The target was an SMI1/KNR4 family protein from the Terrabacteria group.

Target sequence: MFPPQEAGPGLDADRESNGIEGEYGDGLVWSADRIAVENRTLRADAELATLYMPFDSLLFFADAGNGDLFALLPRIDRPDVFVWNHEDDSRTWAAPSLATYLEWRSTGQIEL

Starting nanobody, numbered sequentially along its chain: EVQLVESGGGLVQAGGSLRLSCVASGITVSGRQLAWYRQPPGNERDWVATIGKRRILYADSVKGRFTVSRDNAKNTLYLQMNSLEPEDTATYYCWDPQSFIWGQGTLVTVSS

Here is the predicted structure of the unmutated complex.
């Protein structure tokens, strides 16, 4: 269960529970149920644990395309968005906040 | 083991310029994603700019006035701040997203 840990500006509970769709049907932010299921699944997968560093510091919330995932870091006191690269396991900064992530995703400014 | 040390802050009149430095140890600045943030008095820490491998991103409020660069020989990140405004008054921090290490900050005060 991954309750919203970003108490500041950003998604309210209704938007988080239903997700946000992008212009081409890609989810910009997954529904709350999908966030819970996907994170539990990824953290429990024994095969992924042999390939990647642990995921317990990341809260995945969206597909970046091509298998990469966007994440928040709920254990640090920062609202920044990161992207996990499934090919090399890198965890790199993508945006300074969820609000900016949404703006940059919709305008094509996020570089994958 | 990662350490970031900012310097170059001070008191400057509106319209003036300052260059901040962030000297890194425990990491190599070349090719590394690094960022500048600032914290105005009594406010949250705000994103200023991020330098990555291929491009540099700036907050709208500083575009055209601030420039990020690196000096790989000195393992140092710079923030050149021109056309300073009183709203730029803040403690400026450099940040390494990969290690989550912050510098201790350097205070910039812009007076009218």
């Amino acid at each position: 269960m991954f309750p919203p840990q970003e108490a500041g500006p950003g998604l309210d509970a209704d938007r988080e529970s239903n997700g946000i769709e992008g212009e081409y049907g890609d989810g910009l932010v997954w529904s709350a149920d999908r966030i819970a299921v996907e994170n539990r699944t990824l953290r429990a997968d024994a095969e992924l644990a042999t390939l990647y560093m642990p995921f317990d510091s990341l809260l995945f919330f969206a597909d970046a395309g091509n298998g990469d995932l966007f994440a928040l870091l709920p254990r640090i006191d920062r609202p920044d968005v990161f992207v996990w690269n499934h090919e090399d396991d890198s965890r790199t900064w993508a945006a300074p906040s969820l609000a900016t992530y949404l703006e940059w995703r919709s305008t094509g400014q996020i570089e994958l | 083991e990662v350490q970031l040390v900012e310097s170059g802050g001070g008191l400057v009149q509106a319209g003036g310029s300052l260059r901040l430095s962030c000297v890194a140890s425990g990491i190599t600045v070349s090719g590394r994603q690094l960022a500048w943030y600032r914290q105005p008095p009594g406010n949250e820490r705000d994103w200023v700019a991020t330098i990555g491998k291929r491009r540099i991103l700036y907050a709208d409020s500083v575009k055209g006035r601030f420039t990020v660069s690196r000096d790989n020989a000195k393992n140092t990140l710079y923030l050149q701040m021109n056309s300073l405004e009183p709203e730029d008054t803040a403690t400026y921090y450099c940040w390494d997203p990969q290690s989550f290490i912050w510098g201790q900050g350097t205070l910039v005060t812009v007076s009218s």

Every structure and binding effect described here was inferred by computation rather than observed in an experiment.

If the binder took on R to Y at position 55, its engagement with the target was predicted to be preserved. In CDR2, the arginine had made a hydrogen bond to the backbone of target Q109 and a salt bridge with target E111. The tyrosine found no lasting partner, and binder R54 also lost its salt bridge to E111. Those losses left the even result unexplained, and we kept the starting design as the current lead.

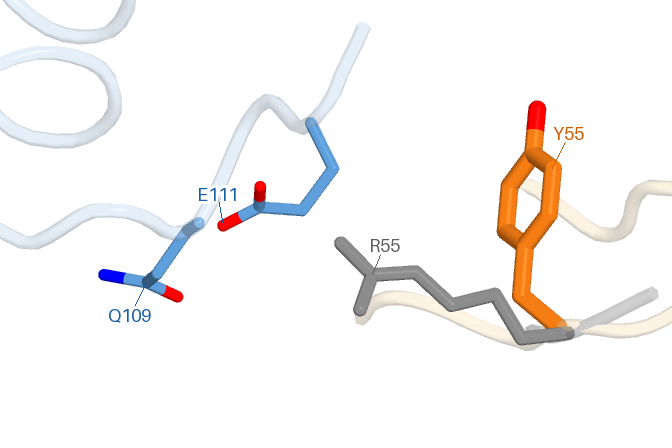
R to Y at position 55 near target Q109 and E111, with the old side chain gray, the new one orange and target residues blue. Only one of the repeated predictions is pictured each time, with dashes for its possible hydrogen bonds; a bond that most other predictions lack is treated as absent in the text.

Next came G to S at position 52, also in CDR2, and predicted binding improved. The glycine had no persistent contact, while the serine just grazed target E111. Elsewhere, binder D60 came near target E103, a pairing of like charges. Neither accounted well for the gain, though serine may have steadied the loop by being less flexible than glycine. This variant became the current lead.

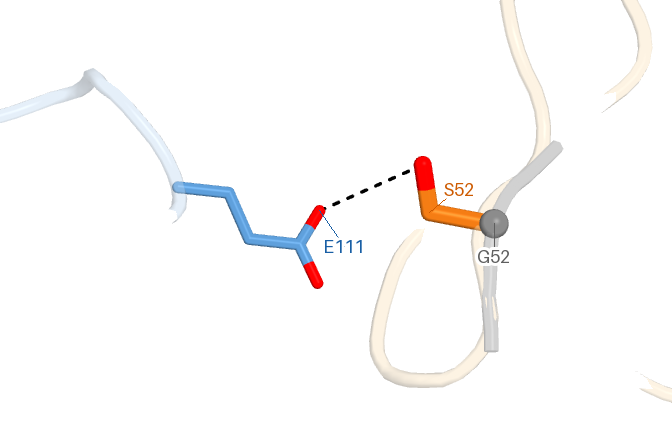
G to S at position 52, beside target E111.

When R to Y at position 55 was made on this new background, binding was expected to be poorer. The arginine had lain against target E111 and hydrogen-bonded to the backbone of target Q109, whereas the tyrosine only brushed E111. So an edit tolerated in one setting was costly in another, and we left it behind.

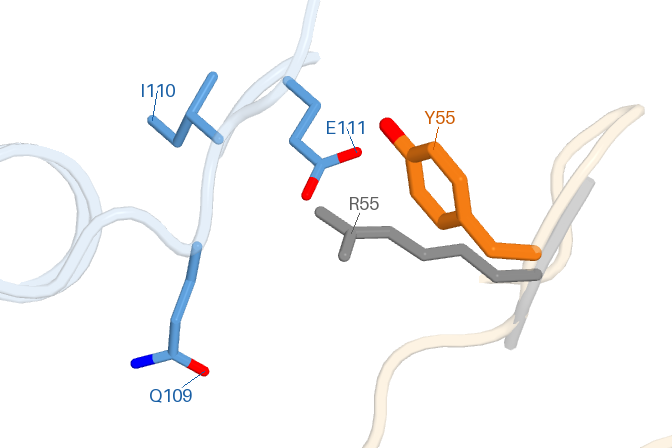
R to Y at position 55, with target Q109, I110 and E111.

If the binder took on T to L at position 50, R to F at position 55 and W to F at position 95, its modelled engagement was severely impaired. No reliable bound arrangement emerged. Previously, binder T50 had rested on target W93, R55 had held target Q109 and E111, and W95 in CDR3 had covered target D80, F82 and W93. We could not apportion the blame, and the current lead stood.

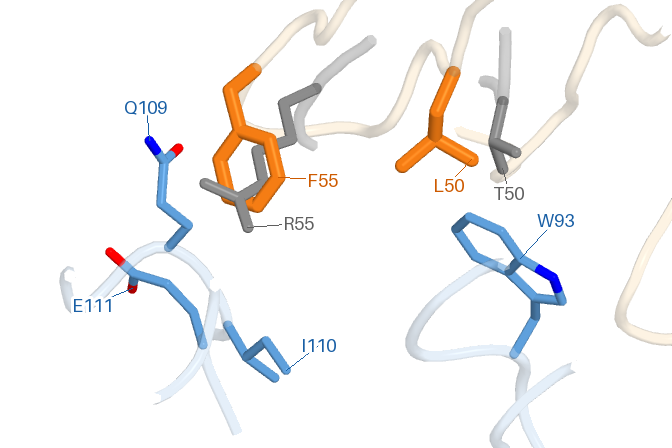
R to F at position 55 and T to L at position 50, with target W93, Q109, I110 and E111.

Then came T to V at position 50, R to K at position 54 and R to Y at position 55, and predicted binding worsened sharply. The valine still met target W93, and the lysine and tyrosine both lay against target E111. But the hydrogen bond to target Q109 was gone, and binder W95 lost touch with target F82. Either loss might have mattered, and none of these edits was kept.

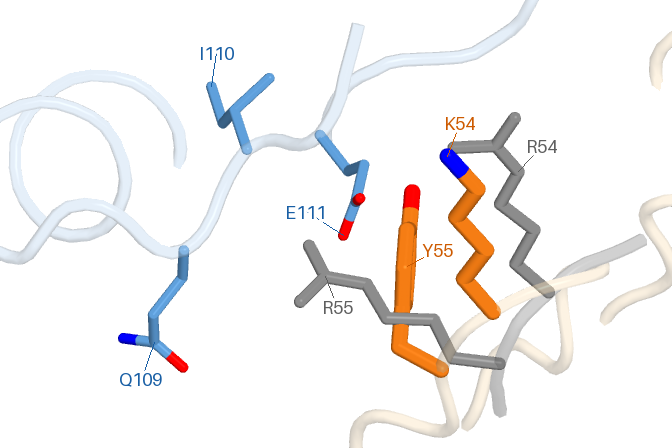
R to Y at position 55 and R to K at position 54, with target Q109, I110 and E111.

When T to L at position 50 was made alone, binding was likely to be poorer. Both side chains sat against target W93, so the contacts offered no clear reason. Perhaps the small threonine fitted beside that ring better than the bulkier leucine. We kept the threonine.

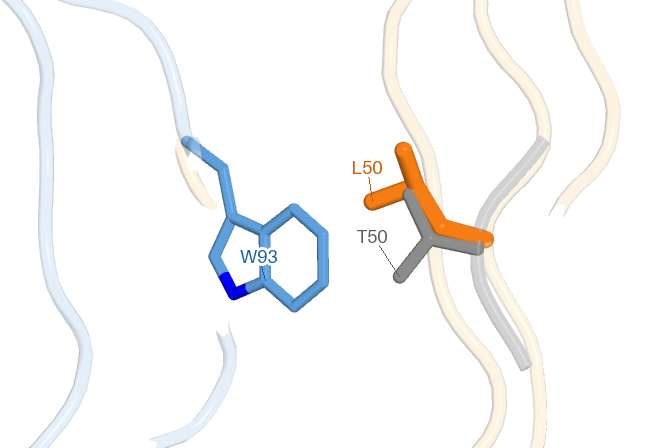
T to L at position 50, beside target W93.

With Q to N at position 33, the binder's engagement was predicted to be greatly impaired, and the complex could not be modelled with any certainty. This CDR1 glutamine had leaned on target W93 and hydrogen-bonded to its backbone, within a strand. Asparagine offers the same amide on a chain one carbon shorter, so reach may have been the problem. Glutamine stayed.

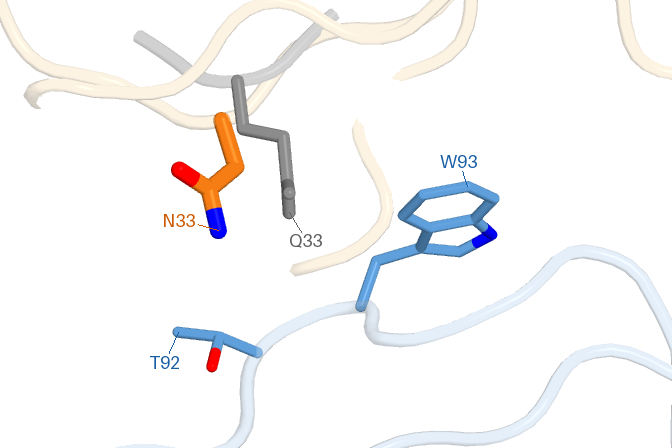
Q to N at position 33, with target T92 and W93.

The next edit was F to L at position 100, in CDR3, and computed binding improved. The phenylalanine had touched target L73, I76 and F82. Leucine kept the aliphatic partners, L73 and I76, and gave up F82, while binder R45 in the framework gained a backbone hydrogen bond with target R78. A smaller hydrophobic side chain may have let the surfaces settle together. This variant became the current lead.

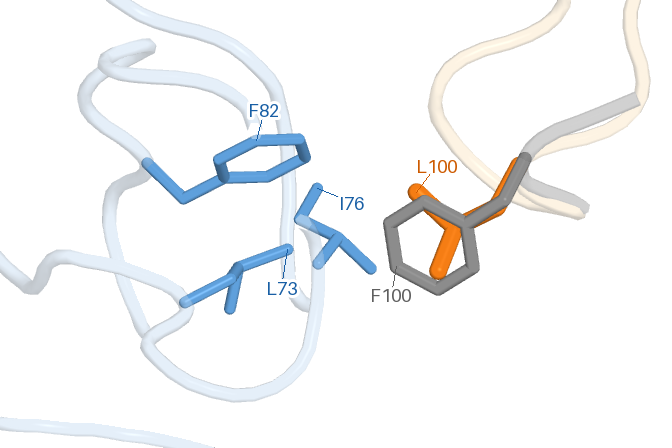
F to L at position 100, with target L73, I76 and F82.

If L to S at position 57 was made, binding was expected to be comparable. The CDR2 leucine had rested against W104, on a target helix, and the serine hardly reached it. That suggested the leucine's contact had contributed little. The current lead did not change.

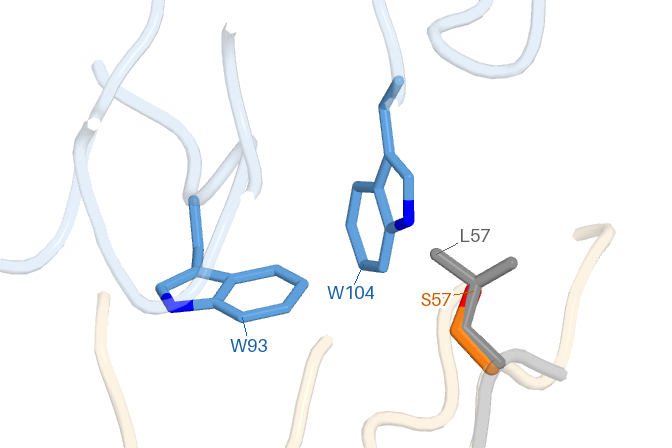
L to S at position 57, with target W93 and W104.

If the binder took on Q to D at position 33, T to V at position 50 and L to G at position 100, its predicted engagement was badly impaired. No trustworthy complex was found. The edits altered binder Q33 and T50, both neighbors of target W93, and removed the side chain that had met target L73 and I76. Their effects could not be separated, and all were dropped.

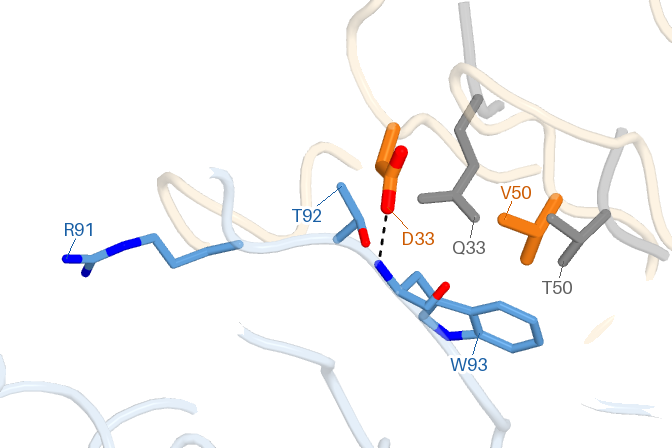
Q to D at position 33 and T to V at position 50, with target R91, T92 and W93.

Then we had W to N at position 95, and modelled binding worsened. The tryptophan's broad ring had spanned target D80, F82 and W93, whereas asparagine made a hydrogen bond to target R78. Around it, binder Y37 traded packing against R78 for a hydrogen bond, binder R45 lost its bond to R78, and binder L100 reached F82. The new contacts apparently could not replace the aromatic surface, so tryptophan remained.

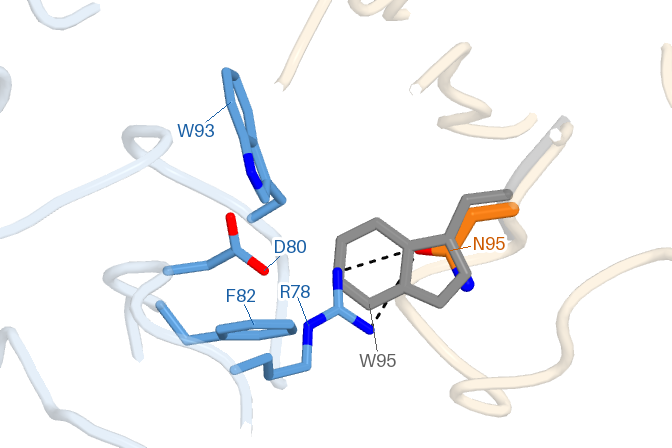
W to N at position 95, with target R78, D80, F82 and W93.

If T to E at position 50 was made, binding was likely to be far poorer. The threonine had nestled against target W93, but with glutamate no dependable placement was obtained. Like leucine, glutamate may have been too large here, and partly burying its charge would have added a further cost. The current lead stood.

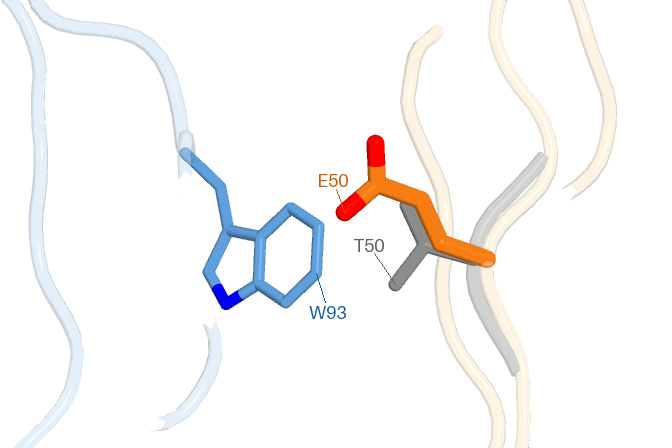
T to E at position 50 beside target W93, with the variant overlaid on the earlier design's pose.

If the binder took on R to T at position 55, L to Y at position 57 and Q to K at position 98, its engagement was predicted to be enhanced. The threonine gave up arginine's salt bridge with target E111 and its bond to target Q109, but hydrogen-bonded to E111, partly through backbone. The tyrosine kept leucine's contact with target W104, added target W93, and hydrogen-bonded to the backbone of Q109 and E111. Binder R54 also gained a backbone hydrogen bond with E111. Position 98, in CDR3, had no stable contact before or after.

Tyrosine plausibly suited this spot by offering a ring to the tryptophans and a hydroxyl to the nearby loop, but no edit could be credited alone. All three went into the current lead.

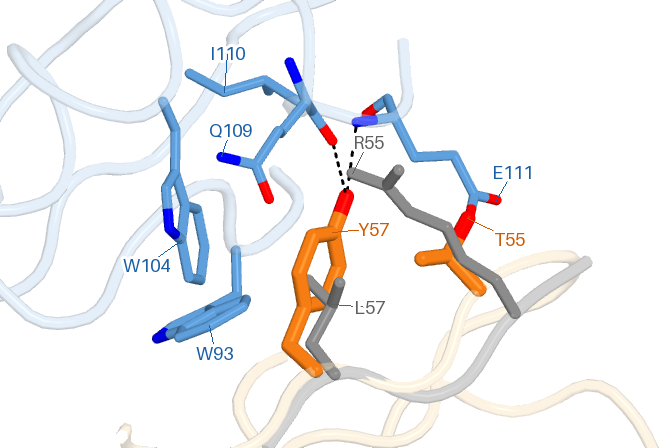
L to Y at position 57 and R to T at position 55, with target W93, W104, Q109, I110 and E111.

Next was K to R at position 53, in CDR2, and predicted binding held. Both side chains only skimmed target E111. Exchanging one positive residue for another at the margin seemed to matter little, and we kept the lysine.

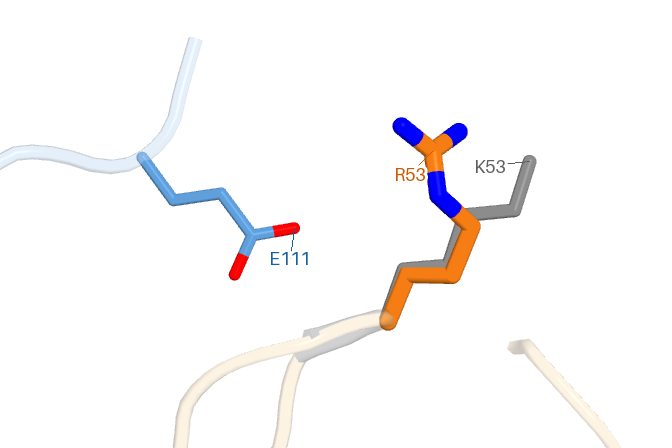
K to R at position 53, near target E111.

If T to E at position 50, S to R at position 52 and K to F at position 53 were made, binding was expected to be much poorer. The variant had no convincing bound position. The threonine had touched target W93, while the serine and lysine had grazed target E111. Glutamate alone had already been very damaging, so we learned little about the other edits, and kept none.

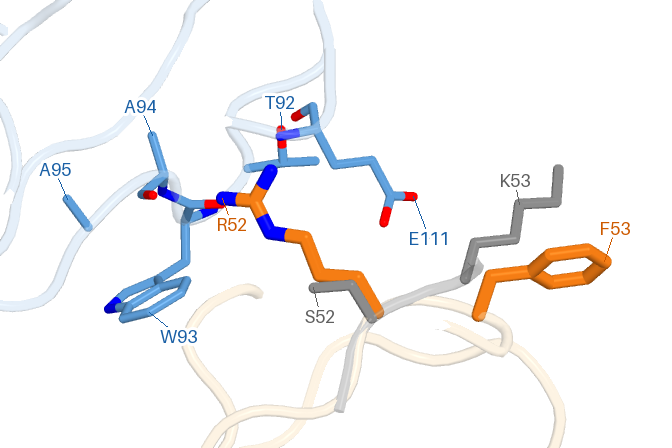
S to R at position 52 and K to F at position 53, overlaid on the earlier design's pose, with target T92, W93, A94, A95 and E111.

With S to L at position 52, the binder's computed engagement was impaired. Leucine made fuller contact with target E111 than serine had, but binder Y37 lost its hydrogen bond to target W93, and binder R54 lost its bond to the backbone of target L112. The added bulk may have nudged the partners out of alignment. Serine stayed.

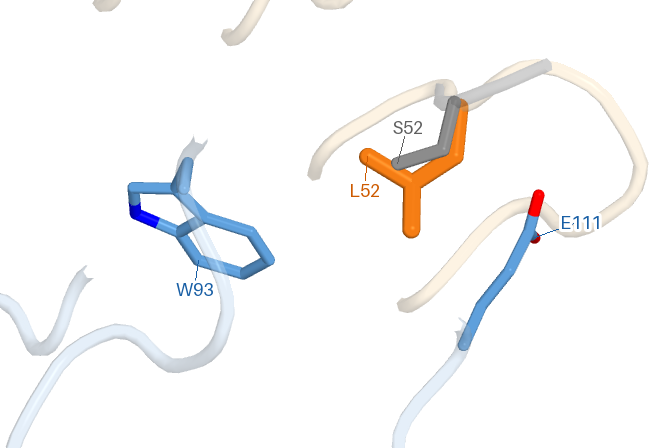
S to L at position 52, with target W93 and E111.

Then came Q to M at position 33, and predicted binding worsened. Methionine still lay against target W93 but lacked glutamine's hydrogen bond to its backbone. Binder Y37 also lost its bond to W93, and binder R54 lost packing and a backbone hydrogen bond with target E111. Taken with the asparagine variant, this suggested that both length and amide mattered. The current lead was unchanged.

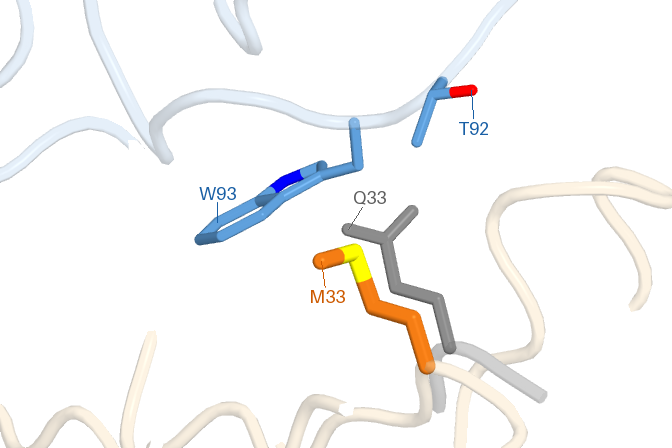
Q to M at position 33, with target T92 and W93.

The best design overall carried G to S at position 52, R to T at position 55, L to Y at position 57, Q to K at position 98 and F to L at position 100. It was predicted to bind far better than the start, and its interface was modelled with confidence.

Final sequence: EVQLVESGGGLVQAGGSLRLSCVASGITVSGRQLAWYRQPPGNERDWVATISKRTIYYADSVKGRFTVSRDNAKNTLYLQMNSLEPEDTATYYCWDPKSLIWGQGTLVTVSS

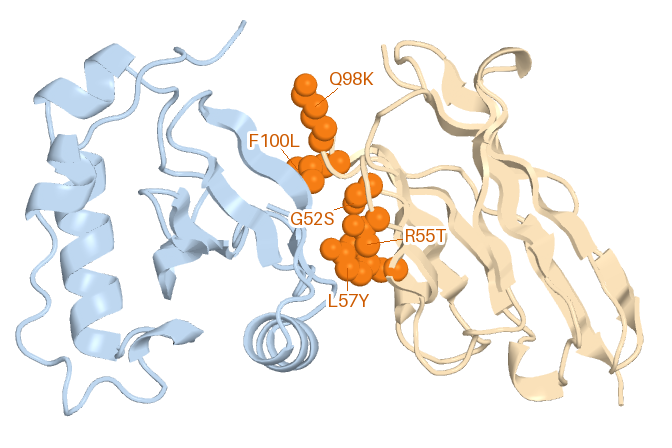
The whole final complex, with the target pale blue, the binder pale orange and side chains that differ from the start as orange spheres.

So what did this target want? The predictions favored a close fit around target W93, with a glutamine at binder position 33 to reach its backbone, a small threonine at 50, and a broad tryptophan at 95 that also covered target F82. Binder W47 and P97 completed that surface, while framework Y37, R45 and W102 met target R78, although none of these was varied.

Against target L73 and I76, the predictions preferred leucine to phenylalanine at binder position 100. Near target E111, they favored a small serine at 52 and a hydrogen-bonding set of R54, T55 and Y57, whose separate contributions remained unresolved. They argued against shortening the side chain at 33 or removing its amide, placing bulk or negative charge at 50, putting a large hydrophobic residue at 52, and trading the ring at 95 for a small polar group.